Designing a minibinder against the ATP synthase epsilon chain

The target is the ATP synthase epsilon chain from Acidobacteriota: MNALKLEILTPEKAVLNEEVMQVELQGEYGRLGILPEHTSLIAKLDFGILEYTKADKEIKKILCGKGVLEINNNHMMVLVDSAEDPENIDVNRAEEAKKRAEERLKSKDSKIDTYRAELALKRAIQRIQFSKRK

The starting design is a helical minibinder of 71 residues: MLEKIREIIINADDAAVFGAGIALIVIKYGDEYKELIKELKEKYPELFNLDEDEKRIVESFIKRGIKYFNQ

The two are predicted to dock like this:
């Protein structure tokens, strides 16, 4: 069985570029499981844990923000707004993001702005809570 | 695949999804992306009314993707 080429990109850096045996991640409507030679797919990604299985069956985890995945020709590209080691979350950045989201909610300029601020706040709170589990 | 990316962008409720979708178009679809981006701006101008953080996300995705594929 051929390995799947997995690439993970954020606006700040290329996070991962490895051949893997399996990927499981958070899609819009639930978990998505990807094996090598998957058919072409484009899907919206929600905040959650991405797990990938290496050839030696070791499972690695990455906490990913929202974005899009694309699979074509056994190449899986994941573009997400953040990708962090769940054991090493930047708490200070998360607290600042929470503060900004709270300020947006107070302004109440529009329903679209409010909705987006609530989502940003949820993401920031989840990142802070993940960091506190250690 | 271009039609699915277009659908994701039109229905995006988050700047990260919007930015990732735009970046995927720019990275993967060459000259065709210019016409699609133009169409989207004309039909859905409100989607492109981004705050500074959202602009940074979109621009950084595009810049990162172009550098990645030029190597």
């Amino acid at each position: 069985m051929n390995a799947l080429k997995l690439e993970i990109l954020t606006p700040e850096k290329a996070v991962l570029n490895e051949e893997v045996m399996q990927v499981e991640l958070q899609g819009e409507y639930g978990r998505l499981g990807i094996l090598p030679e998957h058919t072409s797919l484009i899907a919206k990604l929600d905040f959650g844990i991405l797990e990938y299985t290496k050839a030696d069956k070791e499972i690695k985890k990455i906490l990913c923000g929202k974005g899009v995945l694309e699979i074509n020709n056994n190449h899986m590209m994941v573009l997400v707004d953040s990708a962090e080691d769940p054991e090493n979350i930047d708490v200070n950045r998360a607290e600042e993001a929470k503060k900004r989201a709270e300020e947006r909610l107070k302004s109440k300029d529009s329903k679209i702005d409010t909705y987006r601020a609530e989502l940003a706040l949820k993401r920031a709170i989840q990142r802070i809570q993940f960091s506190k589990r250690k | 695949m271009l039609e699915k990316i277009r659908e994701i962008i039109i229905n995006a409720d988050d700047a990260a999804v919007f930015g990732a979708g735009i970046a995927l178009i720019v990275i993967k679809y060459g000259d065709e992306y210019k016409e699609l981006i133009k169409e989207l701006k004309e039909k859905y101008p409100e989607l492109f009314n981004l705050d500074e953080d959202e602009k940074r996300i979109v621009e950084s995705f595009i810049k990162r993707g172009i550098k990645y594929f030029n190597q």

The site lies mostly on the target's beta strands, where Leu9, Ile42, Val68, Met77 and Leu79 offer hydrophobic surface, joined by Pro11 in a loop. Its charged residues include Glu7, Lys44, Lys66, Glu70, Asp81 and Arg116. All structures and binding outcomes here are computed, not measured.

Each trial makes substitutions in the parent sequence, meaning the best binder so far, and is compared with it.

Trial 1 makes K28S, E54L and F61Y. Binder Lys28 forms a salt bridge with target Glu70, Glu54 grazes target Arg116, and Phe61 rests against target Thr10, Pro11, Leu79 and Val80. The set is predicted to be harmless but no improvement, so the parent stays. Ser28 hydrogen-bonds to Glu70, Leu54 makes no lasting contact, and Tyr61 keeps similar packing while hydrogen-bonding to the Val80 backbone. Preserving the aromatic ring may explain the tolerance.

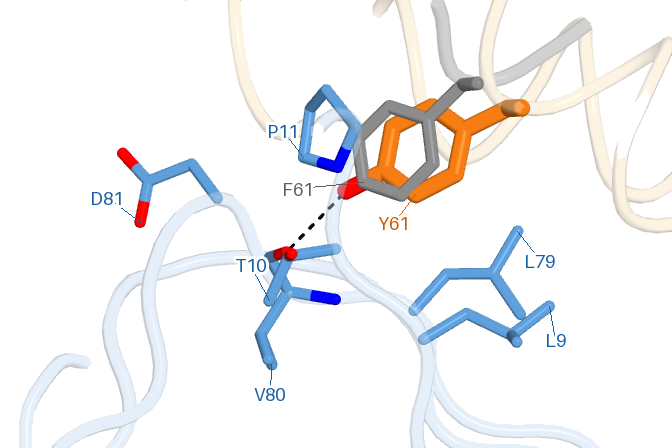
F61Y, with the old side chain gray and the new one orange, beside target Pro11, Leu79 and Val80 in blue. In every panel, a dashed line is a polar contact in that particular model; the text follows the consensus of the predictions, so the two can differ.

Trial 2 pairs A20L with D53Q. Ala20, in binder helix 2, sits against target Val68 and Leu79, while Asp53 forms a salt bridge with target Arg100. This is predicted to be very harmful, and no reliable bound arrangement emerges. Leucine may be too large for alanine's space, though losing the charge pair could also matter.

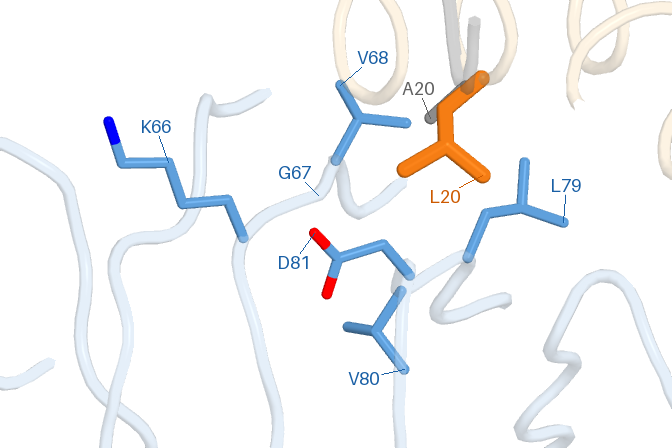
A20L beside target Gly67, Val68 and Leu79.

Trial 3 combines A20L and F61Y, at two positions that both touch target Leu79. The pair is predicted to be harmful, leaving the binder's placement uncertain. Since Tyr61 is tolerated in trial 1, suspicion falls on the leucine.

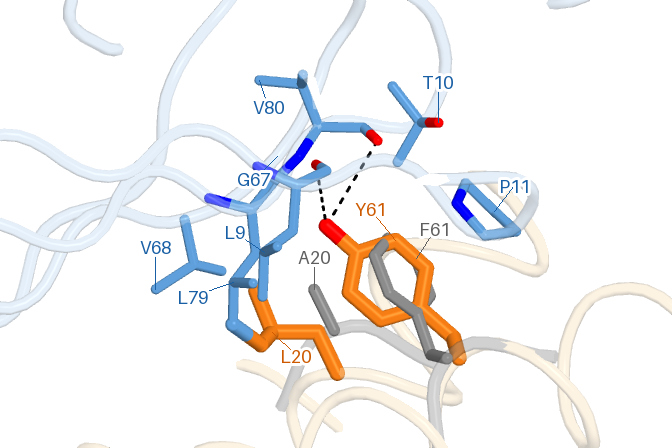
F61Y and A20L with target Pro11, Val68 and Leu79.

In trial 4, I5Q replaces a helix 1 residue lying on target Ile42, and A20I changes the alanine facing target Val68 and Leu79. Together they are predicted to be strongly harmful, with no dependable model of the complex. Glutamine could weaken a hydrophobic contact, and branched isoleucine could crowd the target's strands.

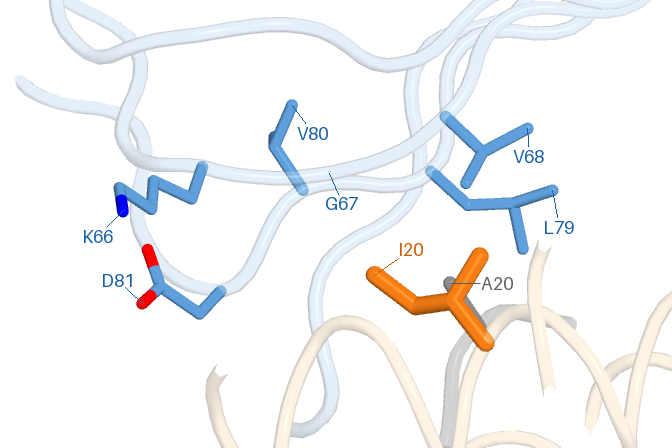
A20I facing target Gly67, Val68 and Leu79.

Trial 5 brings I5S, D14F and F61I. Binder Ile5 covers target Ile42, Asp14 touches target Lys66 near the like-charged Asp81, and Phe61 spans target Pro11 and Leu79. The combination is predicted to be very harmful. There are no trustworthy new contacts to inspect, but shrinking two hydrophobic side chains plausibly costs packing.

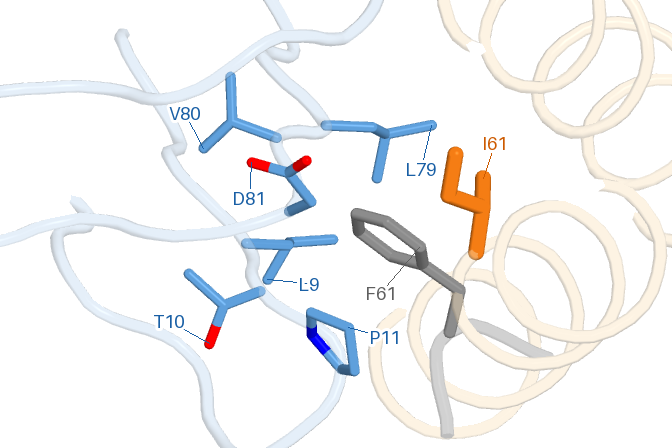
F61I among target Pro11, Leu79 and Val80.

Trial 6 tests A16G, A23Y and R64Q. Binder Ala16 meets target Lys66 and Asp81, Ala23 just reaches target Leu79, and Arg64 hydrogen-bonds to the backbone of target Glu12. These substitutions are predicted to be severely harmful, and the binder has no clear position. Glycine may loosen helix 2, tyrosine may not fit, and glutamine lacks arginine's reach.

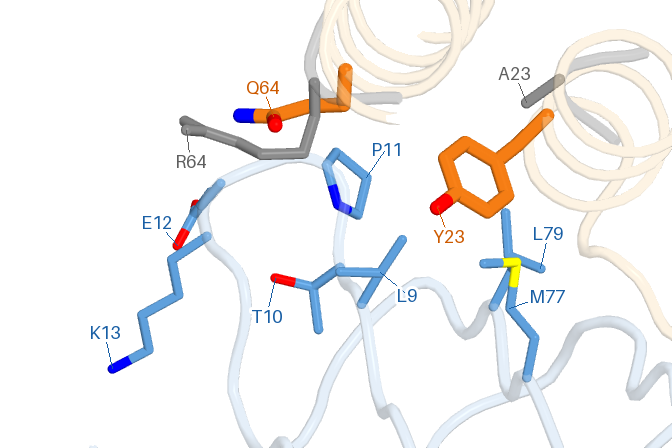
R64Q and A23Y, overlaid on the parent's pose, near target Glu12, Lys13, Met77 and Leu79.

Trial 7 makes D14L, A23V and F61L. Binder Asp14 lies by target Lys66, while Ala23 and Phe61 meet target Leu79, the alanine only lightly. The result is predicted to be very harmful, with the complex unresolved. One possibility is that leucine cannot replace the broad face of the Phe61 ring.

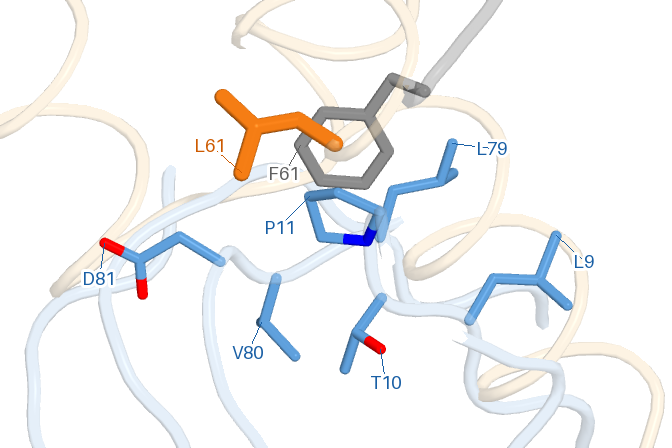
F61L, placed in the parent's pose, with target Pro11, Leu79 and Val80.

Trial 8 uses A20V and F61L, changing the binder's contacts with target Val68, Leu79 and Pro11. The pair is predicted to be highly harmful and yields no convincing bound structure. Adding bulk on one helix apparently does not make up for removing it from another, even when everything stays hydrophobic.

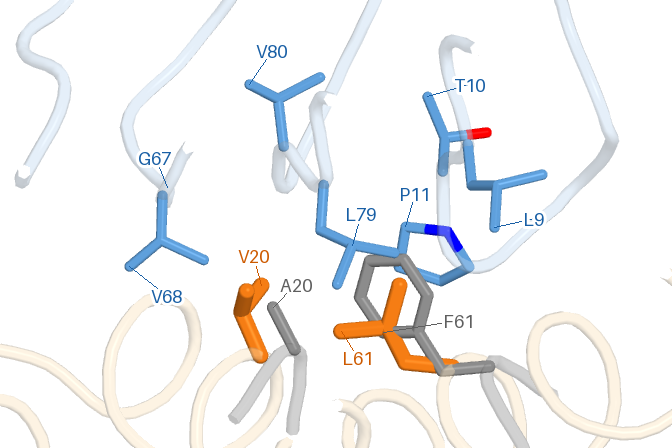
F61L and A20V around target Pro11, Val68 and Leu79.

Trial 9 joins V17L, at a valine touching target Lys44 and Gly67, with F61V, at the ring on target Pro11 and Leu79. It is predicted to be very harmful, and the binding mode becomes uncertain. Valine probably leaves much of the ring's space empty, although Leu17 may contribute.

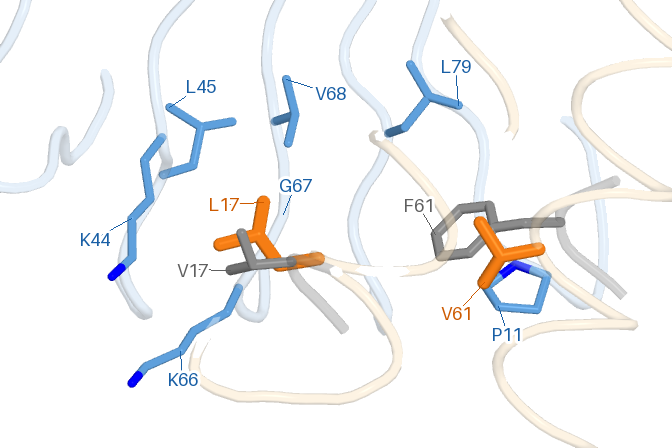
F61V and V17L, superimposed on the parent's pose, near target Pro11, Lys44, Gly67 and Leu79.

Trial 10 makes S60G and Y68H in binder helix 4. Ser60 touches target Pro11, while Tyr68 lies on target Glu7 and Leu9 and hydrogen-bonds to target Glu7 and Asn17. The pair is predicted to be very helpful and enters the parent sequence. Gly60 only brushes Pro11. His68 keeps the Glu7 and Leu9 contacts, gives up Asn17 and reaches target Met77. Binder Arg64 also gains packing on Leu9 and a hydrogen bond to the backbone of target Thr10. Smaller side chains may let the helix settle more comfortably, though neither substitution can be credited alone.

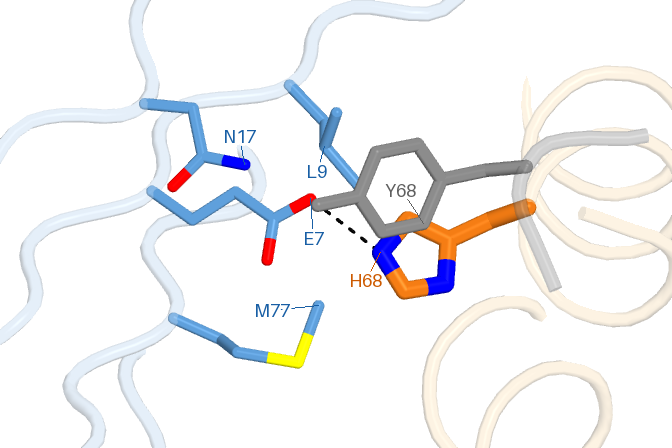
Y68H with target Glu7, Leu9, Asn17 and Met77.

Trial 11 tries A16S and F18L. Binder Ala16 sits against target Lys66 and Asp81, and Phe18 has no consistent target contact. The change is predicted to be harmless, without a gain, and is not kept. Ser16 adds a hydrogen bond to Asp81, perhaps offset by binder Val17 and His68 losing some packing.

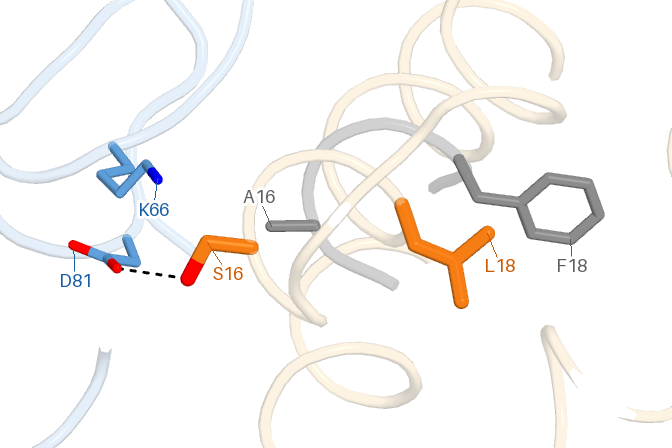
A16S and F18L, shown with target Lys66 and Asp81.

Trial 12 introduces G21L, F61V and R64D. Binder Gly21 skims target Val68, Phe61 covers target Pro11 and Leu79, and Arg64 bonds to the target backbone at Thr10 and Glu12. The trio is predicted to be severely harmful, with no reliable placement. Crowding at 21, the missing ring and aspartate's inability to donate hydrogen bonds are all plausible causes.

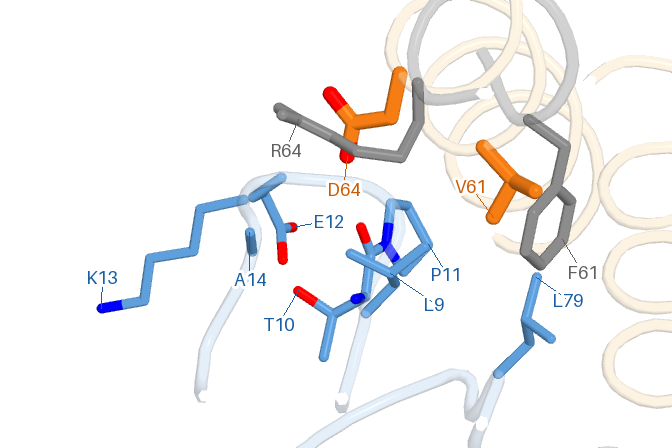
R64D and F61V beside target Thr10, Pro11, Glu12 and Leu79.

Trial 13 makes V17M and R64W. Binder Val17 touches target Lys44 and Gly67, while Arg64 runs along target Leu9, Pro11 and Lys13. This is predicted to be very harmful. Met17 keeps valine's partners, and Trp64 retains the backbone bond to target Thr10 but loses the one to Glu12. A rigid, neutral ring may suit this loop less well than flexible arginine, though methionine's bulk could share the blame.

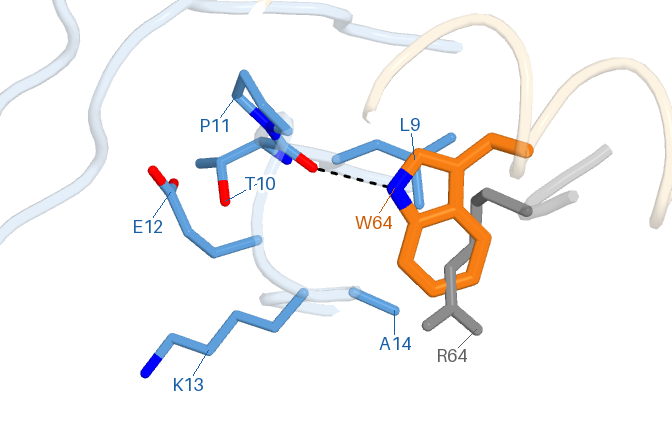
R64W along the target stretch from Leu9 to Ala14.

In trial 14, D13N changes a loop residue grazing target Tyr115, and A16F enlarges the residue against target Lys66 and Asp81. The pair is predicted to be harmful. Asn13 gains a hydrogen bond to Tyr115 and Phe16 keeps both neighbours, so the contacts do not readily explain it. A large nonpolar ring may be unwelcome between charged residues.

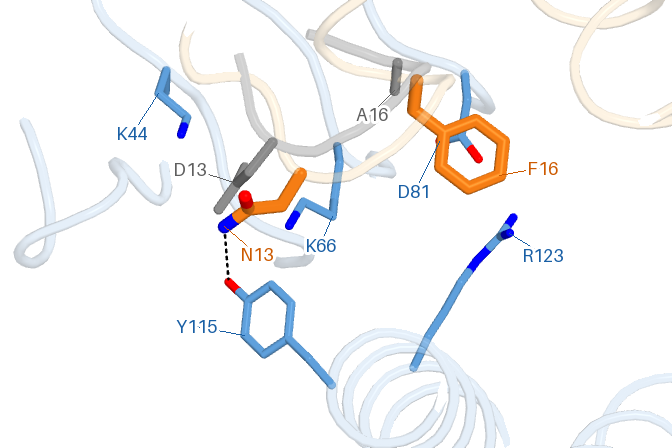
A16F and D13N near target Lys66, Asp81 and Tyr115.

Trial 15 combines D14S, A16S and I57L. Binder Asp14 touches target Lys66, Ala16 touches target Lys66 and Asp81, and Ile57 hardly reaches target Pro11. The set is predicted to be helpful, and all three join the parent sequence. Ser14 largely lets go of Lys66, Ser16 hydrogen-bonds to Asp81, and Leu57 settles against Asp81 too. Since A16S brings no gain alongside F18L in trial 11, the benefit may depend on the new leucine packing or on removing a negative charge from this area.

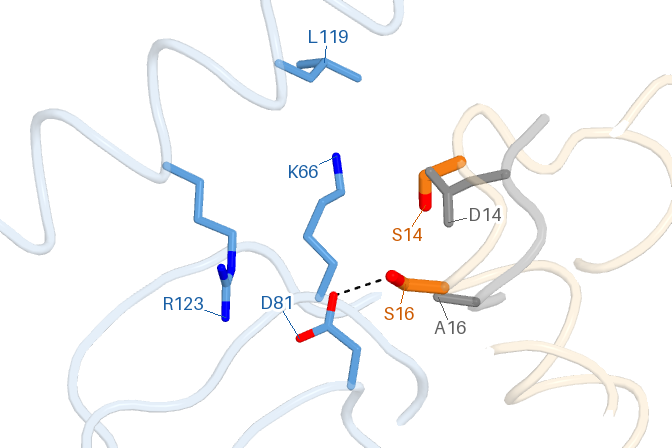
A16S and D14S with target Lys66, Asp81, Leu119 and Arg123.

Trial 16 makes K43E, K55E and F69Y, all at positions without stable target contacts. They are predicted to be harmless, with no real change, and the parent stays. The new side chains also remain off the interface, which probably explains the tolerance, although binder Asp13 picks up a salt bridge to target Lys44.

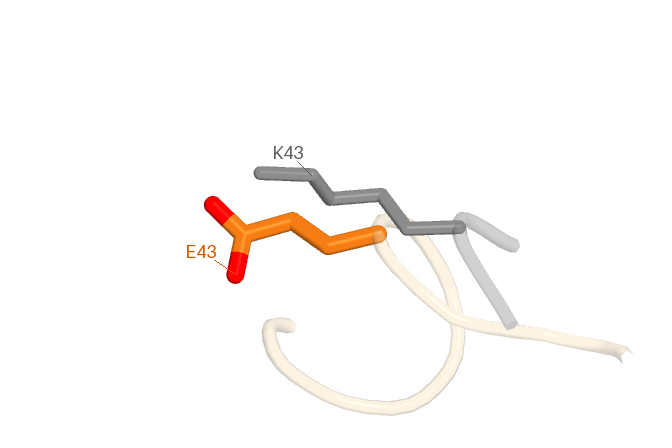
K43E, with no target residue close enough to draw.

Trial 17 tests I8W, D13Y and L24N. Binder Ile8 lies along target Ile42, Ala43 and Lys44, Asp13 brushes target Lys66 and Tyr115, and Leu24 rests on target Glu70 and Leu79. The outcome is predicted to be very harmful, with no credible bound arrangement. Tryptophan may overfill its space, while asparagine gives up hydrophobic surface.

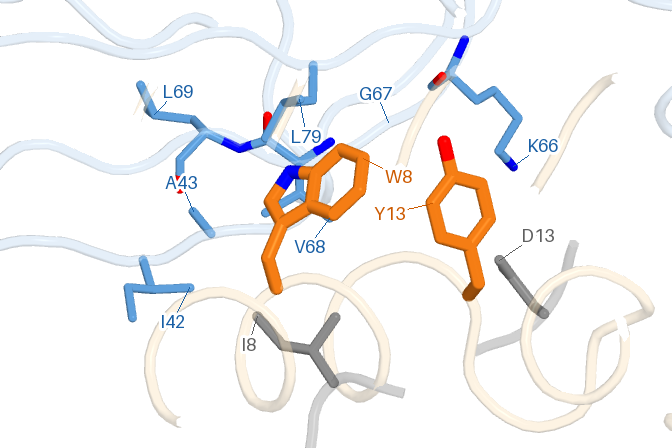
I8W and D13Y, overlaid on the parent's pose, near target Ile42, Ala43, Lys66 and Val68.

Trial 18 makes S16D, L50V and Q71V. Of the old residues, only Ser16 steadily engages the target, touching Lys66 and hydrogen-bonding to Asp81. The set is predicted to be strongly harmful. Asp16 puts a negative charge beside Asp81 while both valines stay clear of the target, making repulsion the likeliest cause.

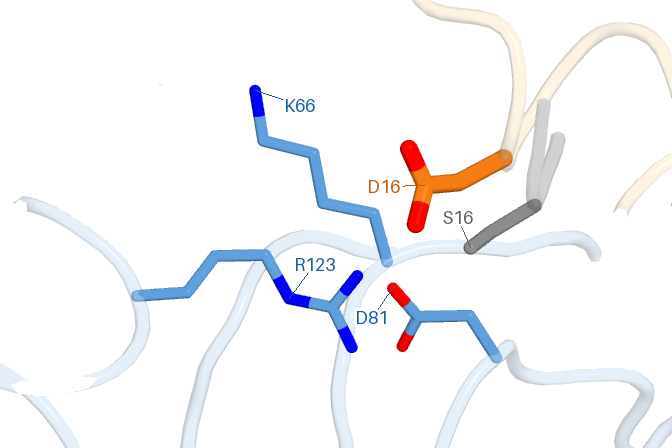
S16D beside target Lys66, Asp81 and Arg123.

Trial 19 brings L24F, I27D and E54R. Binder Leu24 meets target Glu70 and Leu79, Ile27 leans on target Met77, and Glu54 now forms a salt bridge with target Arg116. This is predicted to be very harmful. Phe24 spreads further across the strands, but Asp27 loses Met77 and Arg54 faces the like-charged Arg116. Lost packing and repulsion probably outweigh anything the ring adds.

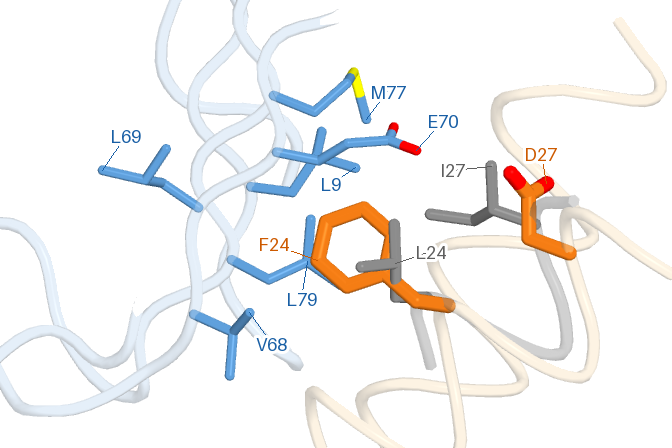
L24F and I27D with target Val68, Glu70, Met77 and Leu79.

The best design comes from trial 15 and carries D14S, A16S, I57L, S60G and Y68H. It is predicted to be far better than the start, with a confidently modelled interface.

Its sequence is: MLEKIREIIINADSASVFGAGIALIVIKYGDEYKELIKELKEKYPELFNLDEDEKRLVEGFIKRGIKHFNQ

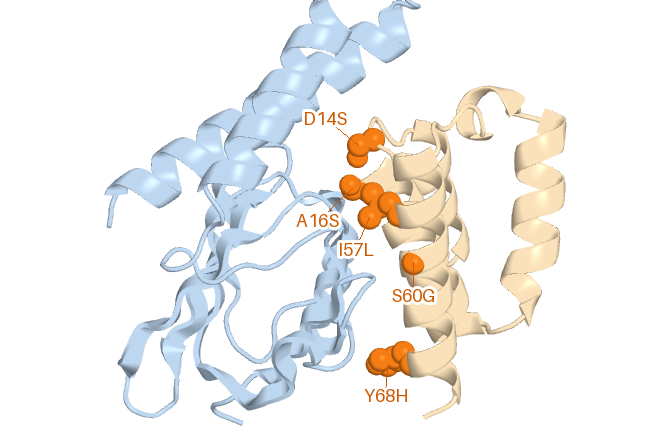
The final complex, with the target pale blue, the binder pale orange and side chains changed from the start as orange spheres.

The predictions favor a binder that covers the target's strands with closely fitted hydrophobic side chains. Binder Ile5 and Ile8 lie on target Ile42, Val17 on Gly67, Ala20 and Leu24 on Leu79, and Ile27 on Met77. Size appears to matter: every variant that enlarges Ala20, or replaces the aromatic ring at binder position 61 with an aliphatic side chain, fares worse, though always alongside other substitutions.

Around that core, the predictions favor binder Arg64 bonding to the backbone of target Thr10 and Glu12, and histidine at 68 facing target Glu7, paired with glycine at 60. Near target Lys66 and Asp81, they favor small, neutral serines at 14 and 16 together with leucine at 57. Binder Lys28 and Glu54 complement target Glu70 and Arg116, although the Lys28 bridge appears replaceable. The choices to avoid are bulk at binder positions 16 and 20, loss of the ring at 61, polar residues in the hydrophobic contacts, and like charges opposite target Asp81 or Arg116.